Review of a computed minibinder series against a CoA ester lyase from Hyphomicrobiales

The target is a CoA ester lyase from Hyphomicrobiales, an enzyme of a family that acts on CoA thioesters; the sequence used may be only one domain of it. Every structure and binding effect described here was computed, and none was measured.

Target sequence: MKTTRLRRCELSVPGSSERMLAKAASIEVDHLFIDLEDAVAPNRKNLARANAVAAIRNTTFRAPTVAVRINDLTTPWALDDITELIEGCGNRLDVIVVPKVLGPQDVLFVERLLAMLEMRHRITRPIGLEVLIEEIQALDKVEQIAAASPRLEALIFGMGDYARSQGMPVSDVGETDDYPGDLYHYHRNRVVIAARLNGLDAIDGPYADFRNPQKYRDEARRAAILGFTGKWAIHPSQIATAEEVFTPEPGRVAKARAMAAAYAEALERGEGAISFEGKMIDVASVKAVEEMIAIADRIDGRSGG

The binder is a 77-residue minibinder, and its second and third helices make nearly all the contacts.

Starting binder sequence: MLDWTDEDEALARRAEEIFRERIEDPDDDEAWDNAAEAAYDFVEDNGRGPEYVQKLAERIQEMSPEELEEIIEARRR

Structure prediction before any mutation:
Amino acid sequence: MKTTRLRRCELSVPGSSERMLAKAASIEVDHLFIDLEDAVAPNRKNLARANAVAAIRNTTFRAPTVAVRINDLTTPWALDDITELIEGCGNRLDVIVVPKVLGPQDVLFVERLLAMLEMRHRITRPIGLEVLIEEIQALDKVEQIAAASPRLEALIFGMGDYARSQGMPVSDVGETDDYPGDLYHYHRNRVVIAARLNGLDAIDGPYADFRNPQKYRDEARRAAILGFTGKWAIHPSQIATAEEVFTPEPGRVAKARAMAAAYAEALERGEGAISFEGKMIDVASVKAVEEMIAIADRIDGRSGG
Amino acid sequence: MLDWTDEDEALARRAEEIFRERIEDPDDDEAWDNAAEAAYDFVEDNGRGPEYVQKLAERIQEMSPEELEEIIEARRR
């Protein structure tokens, strides 16, 4: 499925934080999600849910996509999260983020529940889904998860919870000096392949040390090279870095557009390959840059919109 | 956090008091960040790493602006 949403950065805001919720409306970011899960203490779960409903119902956000991360489906809060979100603000909620999925059955359950609630509350715009791949069972079944529902728009790799699930002895920021290279190289590739096979965005997980912008940038660049299209931000100071990394470079976009235009003209003349800047190009050359052009078009449209 | 101990909780409460003592304007991002950085520095000086700091930051973000304004006003008397 093709998604029309930009996801260069997904900023999380704790639902229990009155200050951050008050500021969230004016934050310029592609995607903002109000968190009801790990950023919220158990005794504040009901408060966070009520705050999220009120904020989405009563506030116009600068972010074009507004989402909520619900609690784990195995907890006593998840049912109320979904039912109260749909009842109270379903017409204004864009996406539900489901943490700690274990398999496609979790996606299918949420899909069916949403369909029933949308029917009940006469919501005509289907609510999208994003899921966190942060359990070993989920990575094992990541292709099945990615294919499970047409509502699904993105997979998010959650390296912190994933490391715990696999028993990895990592530091507070998910690193270890004993492993040369990217500790999560295999995992990130599994996620991006599954996402790409199903037309989903692959979103890199958070970097816990929000006081270290260089490490956030390094991690974002690594993910972008692997084919990720965005990264989670836990603090507004990370937004500009994510946008810089995940916005296609303007010169490359200009070249891609020129190549696509030249090829389209050649097709009108009945030619299937032409010389462009000293290289032969054909339909495969244009397909190789189509995503870059599409992302650039979406960014241009948001700015003009 | 699997290992959030009583000592971790006590340290966090001390860091929160540092924030409360230093905050000058809860509606000013720079004032907020300056007070928060003092709290973060405190827990780092006591051996805590970035994940602990992230949890402390979340707790500080839950503080009511109205309650902080009352603390600030009391300080000025």
């Amino acid at each position: 499925m093709k998604t029309t949403r930009l996801r260069r950065c997904e900023l999380s805001v704790p639902g229990s934080s009155e200050r951050m919720l008050a500021k969230a409306a004016s934050i310029e970011v592609d995607h903002l999600f109000i968190d009801l899960e790990d950023a919220v203490a158990p005794n504040r779960k009901n408060l966070a849910r009520a705050n999220a409903v009120a904020a989405i119902r009563n506030t116009t956000f600068r972010a074009p996509t507004v989402a909520v991360r619900i609690n784990d489906l195995t907890t006593p809060w998840a049912l109320d999260d979904i039912t109260e979100l749909i009842e109270g603000c379903g017409n204004r909620l864009d996406v539900i983020v489901v943490p700690k999925v274990l398999g496609p059955q979790d996606v299918l359950f949420v899909e069916r529940l949403l369909a029933m609630l949308e029917m009940r509350h006469r919501i005509t715009r289907p609510i999208g889904l994003e899921v966190l791949i942060e359990e070993i069972q989920a990575l094992d079944k990541v292709e099945q998860i990615a294919a499970a529902s047409p509502r699904l728009e993105a997979l998010i790799f959650g390296m912190g919870d994933y490391a715990r699930s696999q028993g990895m002895p990592v530091s507070d920021v998910g690193e270890t000096d004993d492993y040369p290279g990217d500790l999560y190289h295999y995992h990130r590739n599994r996620v991006v392949i599954a996402a790409r096979l199903n037309g989903l965005d692959a979103i890199d997980g958070p970097y816990a040390d929000f006081r270290n912008p260089q490490k956030y940038r390094d991690e974002a660049r690594r993910a972008a090279i692997l084919g990720f299209t965005g990264k989670w931000a836990i603090h507004p100071s990370q937004i500009a870095t994510a946008e810089e990394v995940f916005t296609p470079e303007p010169g490359r976009v200009a070249k891609a557009r020129a190549m696509a235009a030249a090829y389209a003209e050649a097709l009108e003349r009945g030619e299937g390959a032409i010389s462009f800047e000293g290289k032969m190009i054909d339909v495969a050359s244009v397909k190789a840059v189509e995503e870059m052009i599409a992302i650039a078009d979406r960014i241009d449209g948001r700015s003009g919109g | 956090m699997l290992d959030w101990t009583d000592e971790d909780e006590a340290l966090a409460r001390r860091a929160e008091e540092i924030f409360r003592e230093r905050i000058e304007d809860p509606d000013d991002d720079e004032a907020w960040d300056n007070a928060a950085e003092a709290a973060y520095d405190f827990v780092e000086d006591n051996g805590r790493g970035p994940e602990y700091v992230q949890k402390l930051a979340e707790r500080i973000q839950e503080m009511s602006p109205e309650e902080l304004e009352e603390i600030i006003e009391a300080r000025r008397r």

The site is strongly basic along one side. The target's Arg19 and Lys23 lie near the start of binder helix 2, Arg211 lies further along that helix, and Arg44 lies near the end of helix 3. Between them are less polar surfaces: Phe210, Ile234, and the pair Pro14 and Ala39. The target's Asp172 and Asp209 add a small acidic area near the start of helix 3. In the starting model, binder residues Asp29, Glu37, Asp41, Glu44 and Glu62 formed salt bridges with the basic residues, while Tyr40, Val53 and Ala57 packed against Phe210. Each trial below changed the best design so far, called the baseline.

Trial 1 combined Pro26Lys + Glu37Lys + Tyr40Glu. Pro26, in a loop, made only slight contact with the target's Arg19. On helix 2, Glu37 formed a salt bridge with Arg211, and Tyr40 packed on Phe210 and Arg211. The triple mutant was predicted to be a far weaker binder, with no dependable placement on the target, so the baseline stayed as it was. Lys37 would put a positive charge where Arg211 already supplies one, which may have contributed, but the three mutations cannot be separated.

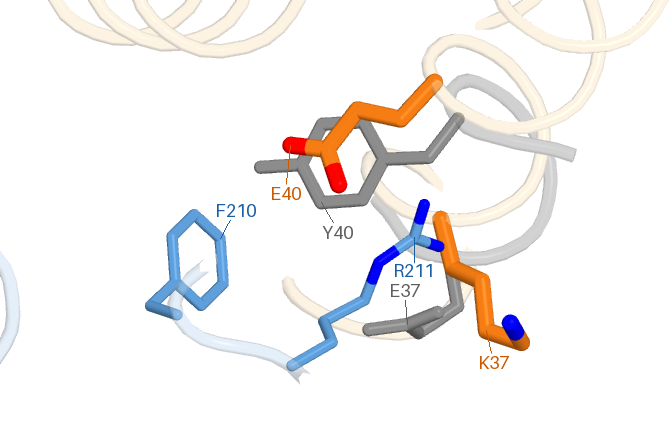
Glu37Lys and Tyr40Glu near the target's Phe210 and Arg211, with old side chains in gray, new ones in orange and target residues in blue. Only one of the repeated predictions is pictured each time, with dashes for its possible hydrogen bonds; only those that persist from model to model count as bonds in the text.

Trial 2 tested Glu58Tyr on helix 3, where Glu58 packed against the target's Ala39. Predicted affinity was higher, and the mutation was carried forward. Tyr58 packed on both Pro14 and Ala39, although the hydrogen bond between binder Gln61 and the target's Arg19 disappeared. An aromatic ring probably suits this nonpolar pair better than a charged side chain does.

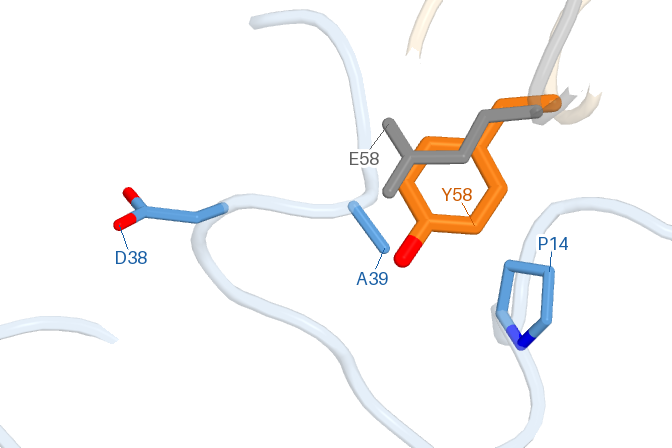
Glu58Tyr beside the target's Pro14, Asp38 and Ala39.

Trial 3 paired Met1His + Glu62Tyr. Met1 had no steady contact with the target. Glu62, near the end of helix 3, hydrogen-bonded to Ser16, packed on Ser16 and Arg44, and formed a salt bridge with Arg44. The pair was expected to destabilize the complex severely: the model lost any reliable binding arrangement, and the baseline was kept. The bulk of the new ring at position 62 is a possible cause, though Met1His was changed at the same time.

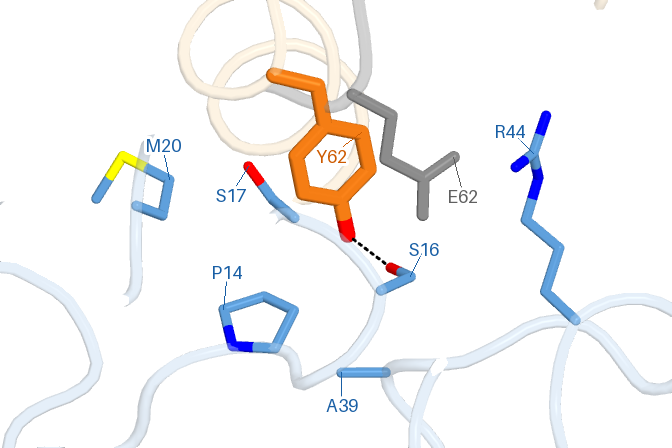
Glu62Tyr among the target's Pro14, Ser16, Ser17, Met20, Ala39 and Arg44.

Trial 4 changed one residue, Tyr40Met, in the middle of helix 2, where Tyr40 packed on the target's Phe210 and Arg211. The mutant ranked worse in the predictions and was not adopted. Met40 still packed on both residues, but binder Val53 lost its contact with Phe210. Methionine is nonpolar but has no aromatic ring, which may make it a poorer partner for Phe210.

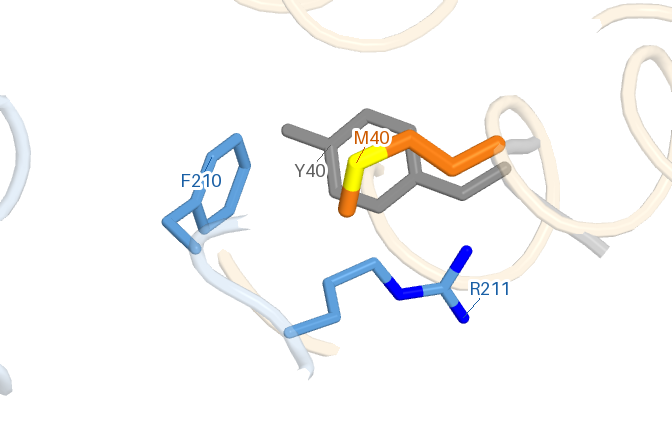
Tyr40Met against the target's Phe210 and Arg211.

Trial 5 joined Pro50Lys + Gln61Asn, both on helix 3. Pro50 packed on the target's Val173 and Asp209; Gln61 packed on Met20 and made a backbone hydrogen bond to Ser17. The modelled interaction got weaker, and neither mutation was kept. This happened despite apparent gains: Lys50 kept its packing and added a salt bridge with Asp209 and a backbone hydrogen bond to Asp172, while Asn61 kept its contacts and added a hydrogen bond to Arg19. Nearby, Glu62 also packed on Ser17, and Glu51 no longer sat close to the like-charged Asp172. The contacts do not explain the result.

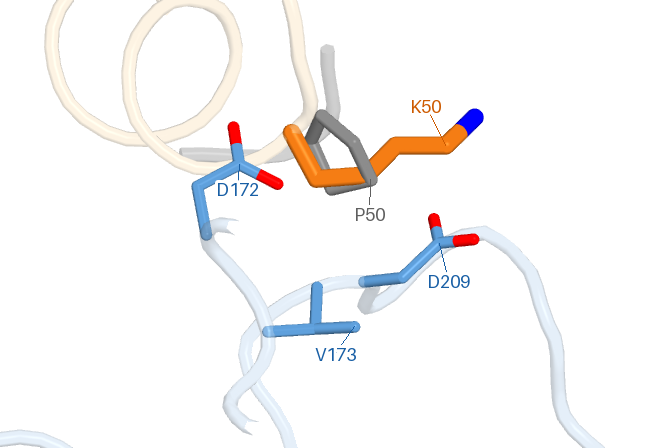
Pro50Lys near the target's Asp172, Val173 and Asp209.

Trial 6 made the small change Glu62Asp, which shortened the side chain that bridged to the target's Arg44 and touched Ser16. Predicted affinity was essentially unchanged, so the baseline stayed in place. Asp62 kept the hydrogen bond to Ser16 and the salt bridge and packing with Arg44, but no longer packed on Ser16. Elsewhere, Pro26 gained a backbone hydrogen bond to Arg19, and binder Glu66 came close to the like-charged Glu18 of the target. Keeping the negative charge is a likely reason for the similar result.

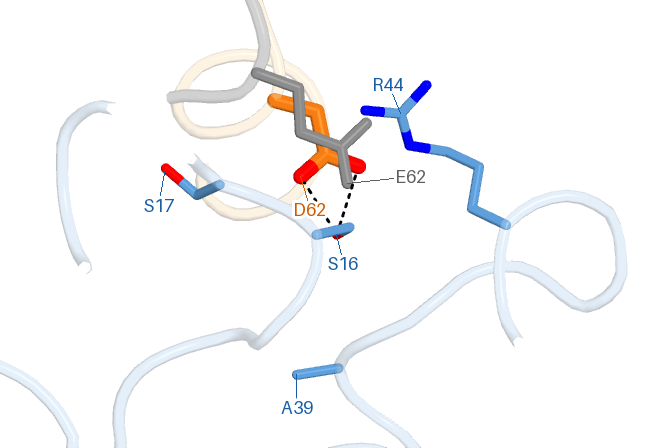
Glu62Asp with the target's Ser16, Ser17, Ala39 and Arg44.

Trial 7 placed two lysines on helix 3, Gln54Lys + Tyr58Lys. Gln54 had packed on the target's Ile234, and Tyr58 on Pro14 and Ala39. The double mutant was predicted to be a much weaker binder, without a trustworthy pose, and was dropped. Both lysines would bring charge to largely nonpolar surfaces, a plausible handicap, but the trial does not show which one mattered more.

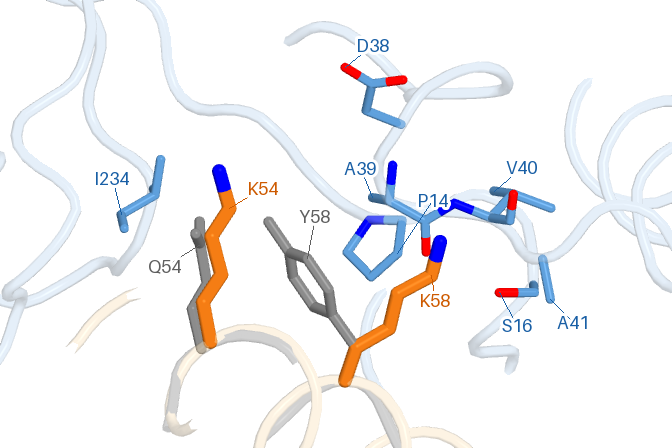
Gln54Lys and Tyr58Lys, laid onto the earlier design's pose, near the target's Pro14, Ser16, Asp38, Ala39, Val40, Ala41 and Ile234.

Trial 8 combined Tyr40Phe + Glu44Lys on helix 2. Tyr40 packed on the target's Phe210 and Arg211, and Glu44 formed a salt bridge with Arg211. The complex was predicted to be far less stable, and the baseline was retained. The pose shifted: Phe40 touched only Phe210, Lys44 found no steady partner, and Val53 lost Phe210, while Gln54 began to pack on Ala208. Replacing an acid with a base beside Arg211 probably hurt, although Tyr40Phe may also have contributed.

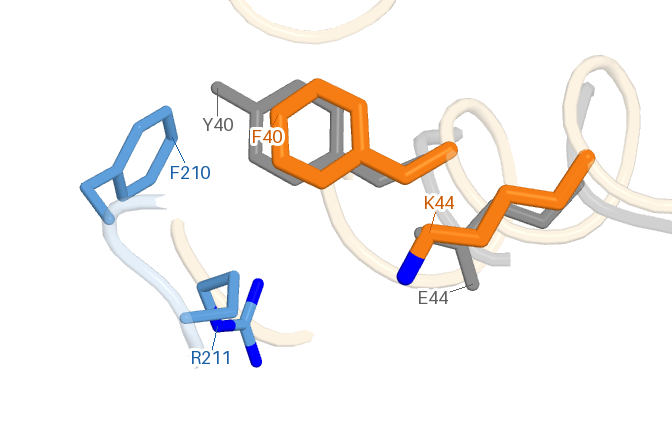
Tyr40Phe and Glu44Lys near the target's Phe210 and Arg211.

Trial 9 tried Glu37Ile + Val53Ala. Glu37 formed a salt bridge with the target's Arg211, and Val53, on helix 3, packed on Phe210. Predicted affinity was far lower, and the design was set aside. Ile37 packed on Phe210 and Arg211, but Ala53 had no steady contact. The binder also moved: Pro26 gained a backbone hydrogen bond to Arg19, and Asp33 reached Phe210 and His235, while Pro50 lost Asp209, Gln54 lost Ile234, and Glu51 moved away from Asp172. Losing a charge partner for Arg211 and nonpolar bulk against Phe210 may both have mattered.

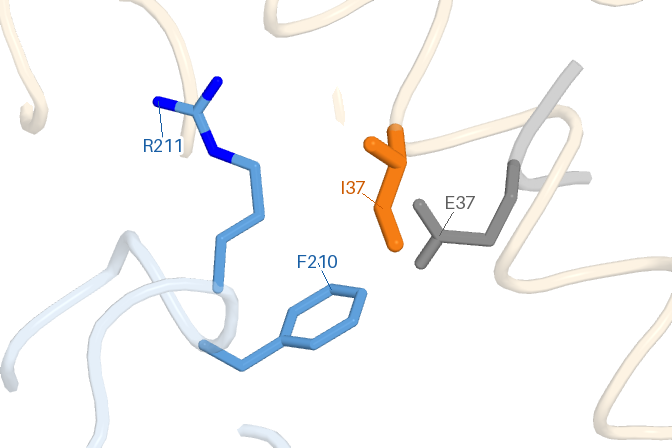
Glu37Ile near the target's Phe210 and Arg211.

Trial 10 brought together Asp41Arg + Ala57Gly + Tyr58Glu. Asp41 formed a salt bridge with the target's Arg211, Ala57 packed on Phe210, and Tyr58 packed on Pro14 and Ala39. The triple mutant ranked worse by prediction, and the baseline did not change. Arg41 sat near the like-charged Arg211, Gly57 made no steady contact, and Glu58 kept only Ala39. Two hydrogen bonds appeared, from the Lys55 side chain to the backbone of Asp38 and between Gln61 and Arg19. The reversed charge at position 41 is one likely cost among three.

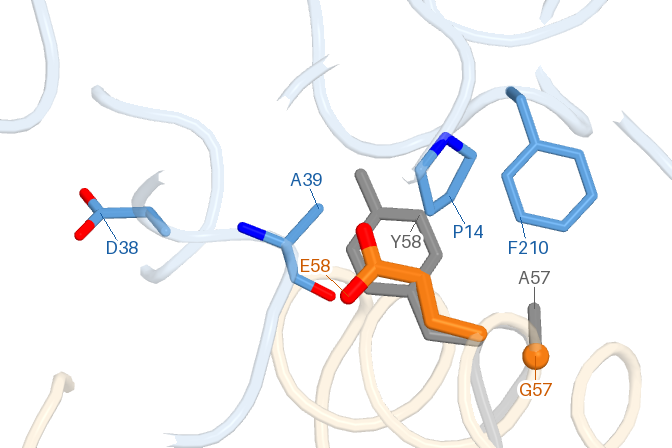
Ala57Gly and Tyr58Glu near the target's Pro14, Asp38, Ala39 and Phe210.

Trial 11 introduced two arginines on helix 3, Glu51Arg + Ala57Arg. Glu51 packed on the target's Asp172 despite their like charges, and Ala57 packed on Phe210. Together the mutations were predicted to stabilize the complex, and this design became the baseline. Arg51 packed on Asp172 and made a backbone hydrogen bond to it, though it now sat near the like-charged Arg164. Arg57 packed on Phe210 and His235, and its side chain hydrogen-bonded to the backbone of Ile234. Removing the acid-to-acid contact at Asp172 may have helped, but the trial does not divide the gain between the two positions.

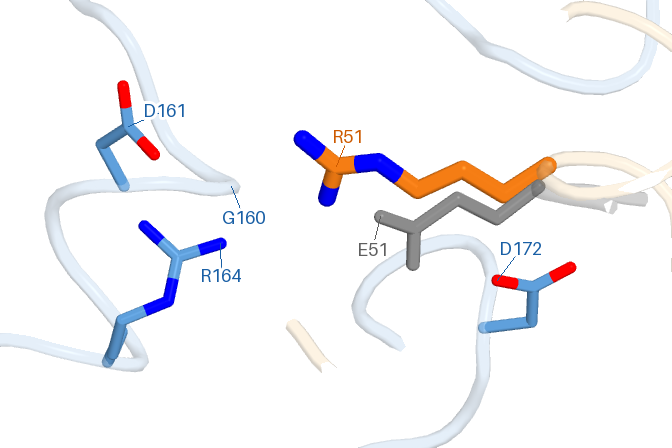
Glu51Arg near the target's Gly160, Asp161, Arg164 and Asp172.

Trial 12 tested Glu62Trp alone. Glu62 hydrogen-bonded to the target's Ser16, formed a salt bridge with Arg44, and packed on Ser16, Ser17 and Arg44. Binding was expected to be far weaker, with no well-defined pose, so Glu62 remained. The large indole may simply be too bulky for this spot.

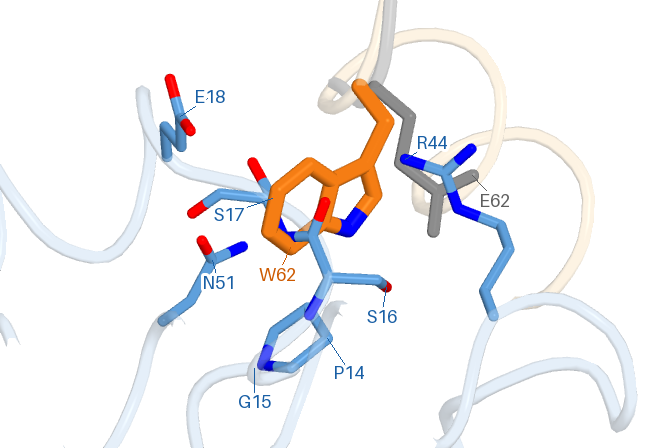
Glu62Trp, laid onto the earlier design's pose, near the target's Pro14, Gly15, Ser16, Ser17, Glu18, Arg44 and Asn51.

Trial 13 paired Asp29Thr + Tyr40Phe on helix 2. Asp29 formed salt bridges with the target's Arg19 and Lys23, and Tyr40 packed on Phe210 and Arg211. The model favored the unmodified baseline, ranking this pair worse. Thr29 kept only a hydrogen bond to Lys23, while Phe40 still packed on both of its partners. Losing the negative charge at position 29 is a reasonable explanation, but Tyr40Phe cannot be ruled out as a contributor.

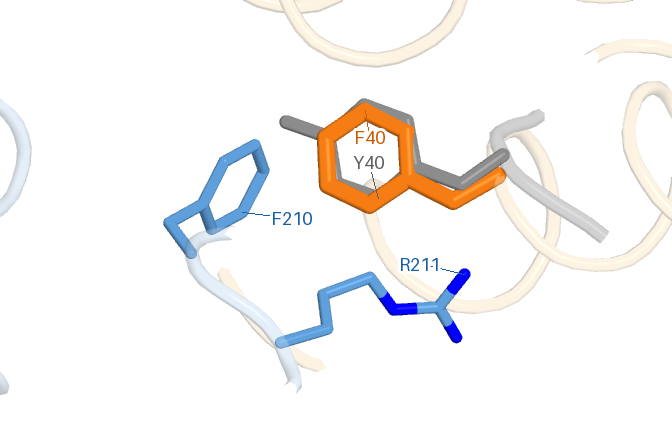
Tyr40Phe against the target's Phe210 and Arg211.

Trial 14 joined Tyr40Leu + Arg57Lys. Tyr40 packed on the target's Phe210 and Arg211; Arg57 packed on Phe210 and His235 and hydrogen-bonded to the backbone of Ile234. The modelled interaction became weaker, and both original residues were kept. Leu40 and Lys57 each touched only Phe210. Leucine's lack of an aromatic ring may have counted against it, but the share of each mutation is unknown.

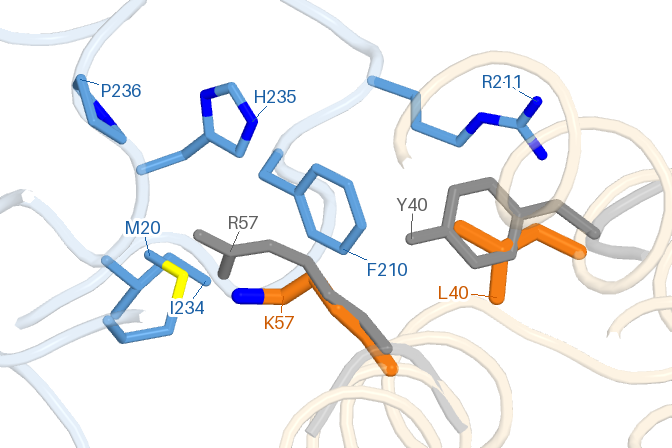
Tyr40Leu and Arg57Lys near the target's Met20, Phe210, Arg211, Ile234, His235 and Pro236.

Trial 15 returned position 58 to its original residue with Tyr58Glu alone. Tyr58 packed on the target's Pro14 and Ala39. The mutation was predicted to destabilize the complex, and Tyr58 was retained. Glu58 packed only on Ala39, even though the Lys55 side chain gained a hydrogen bond to the backbone of Asp38. Loss of the nonpolar ring beside Pro14 is the likely reason.

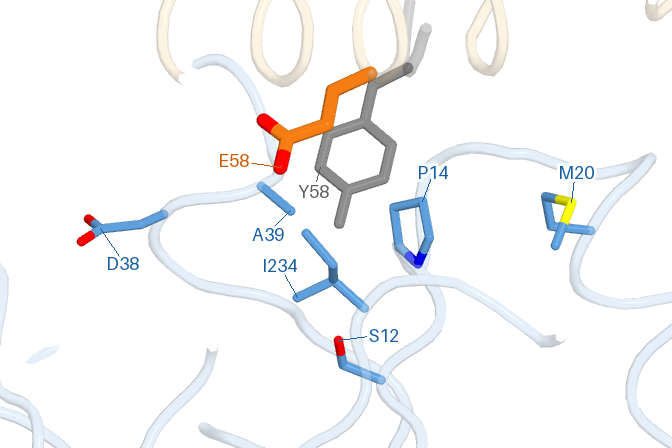
Tyr58Glu near the target's Ser12, Pro14, Met20, Asp38, Ala39 and Ile234.

Trial 16 combined Ile23Val + Gln54Leu + Gln61Glu. Ile23, in a loop, had no steady contact. Gln54 packed on the target's Ile234, while Gln61 packed on Met20, hydrogen-bonded to Arg19 and made a backbone hydrogen bond to Ser17. The trio was expected to be a stronger binder and became the baseline. Val23 still touched nothing steadily, Leu54 packed on Phe210 as well as Ile234, and Glu61 kept its other contacts while forming a salt bridge with Arg19. The added negative charge facing Arg19 probably helped, though the individual contributions were not isolated.

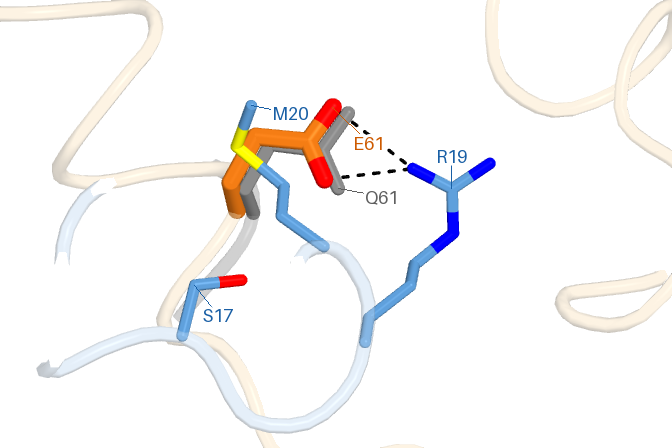
Gln61Glu near the target's Ser17, Arg19 and Met20.

Trial 17 tested Trp32Phe + Glu62Ala. Trp32, on helix 2, packed on the target's Arg19; Glu62 contacted Ser16 and formed a salt bridge with Arg44. Predicted affinity was about the same, and the baseline was left alone. Phe32 still packed on Arg19. Ala62 lost the salt bridge and the Ser16 contacts but packed on Arg44 and made a backbone hydrogen bond to it. Asp29 also packed on Lys23, Pro65 packed on Glu18, and Glu66 came near the like-charged Glu18. These small gains may have offset the lost charge pair.

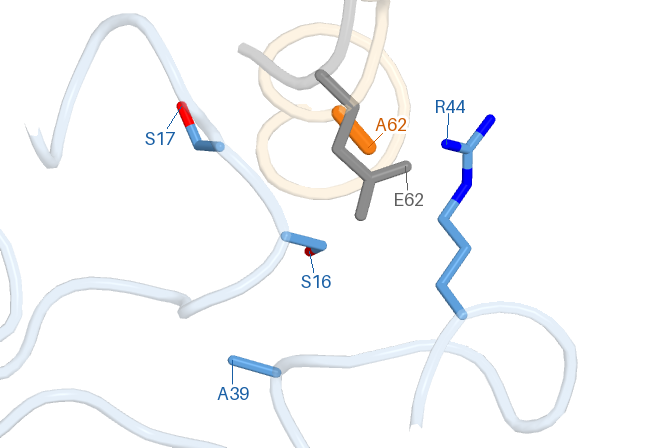
Glu62Ala near the target's Ser16, Ser17, Ala39 and Arg44.

The best design overall was the one from trial 16. It carried Ile23Val, Glu51Arg, Gln54Leu, Ala57Arg, Glu58Tyr and Gln61Glu, and was predicted to bind far more strongly than the starting design, through a confidently modelled interface.

Final binder sequence: MLDWTDEDEALARRAEEIFRERVEDPDDDEAWDNAAEAAYDFVEDNGRGPRYVLKLRYRIEEMSPEELEEIIEARRR

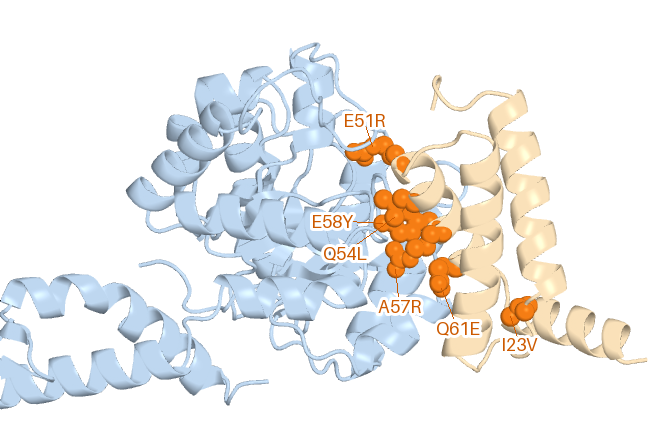
The whole final complex, with the target in pale blue, the binder in pale orange and the side chains that differ from the start as orange spheres.

Taken together, the predictions favor a binder that sets acids against the target's basic residues and nonpolar or aromatic side chains against the surfaces between them. On helix 2, Glu37, Asp41 and Glu44 surround Arg211, and Asp29 faces Arg19 and Lys23. Basic replacements at 37, 41 and 44 are best avoided, as are uncharged ones at 29 and 37, although all were tested alongside other mutations. Tyrosine is the favored residue at 40: methionine alone did worse, and phenylalanine, leucine and glutamate did worse in combinations. Position 32 seems to tolerate either tryptophan or phenylalanine.

On helix 3, the clearest lesson is at position 58, where single mutations in both directions favored tyrosine over glutamate against Pro14 and Ala39. Position 62 accepts glutamate or aspartate, and perhaps alanine, but large aromatic residues should be avoided; tryptophan failed there on its own. Arginines at 51 and 57 were favored as a pair, near Asp172 and the Phe210 to His235 stretch respectively. Leucine at 54 and glutamate at 61 were also favored together, facing Phe210 and Ile234, and Arg19. Val53 and Pro50 are sensible to keep, though the evidence for each comes from a combined trial. Finally, an added contact is no guarantee of a better prediction, as Pro50Lys + Gln61Asn showed.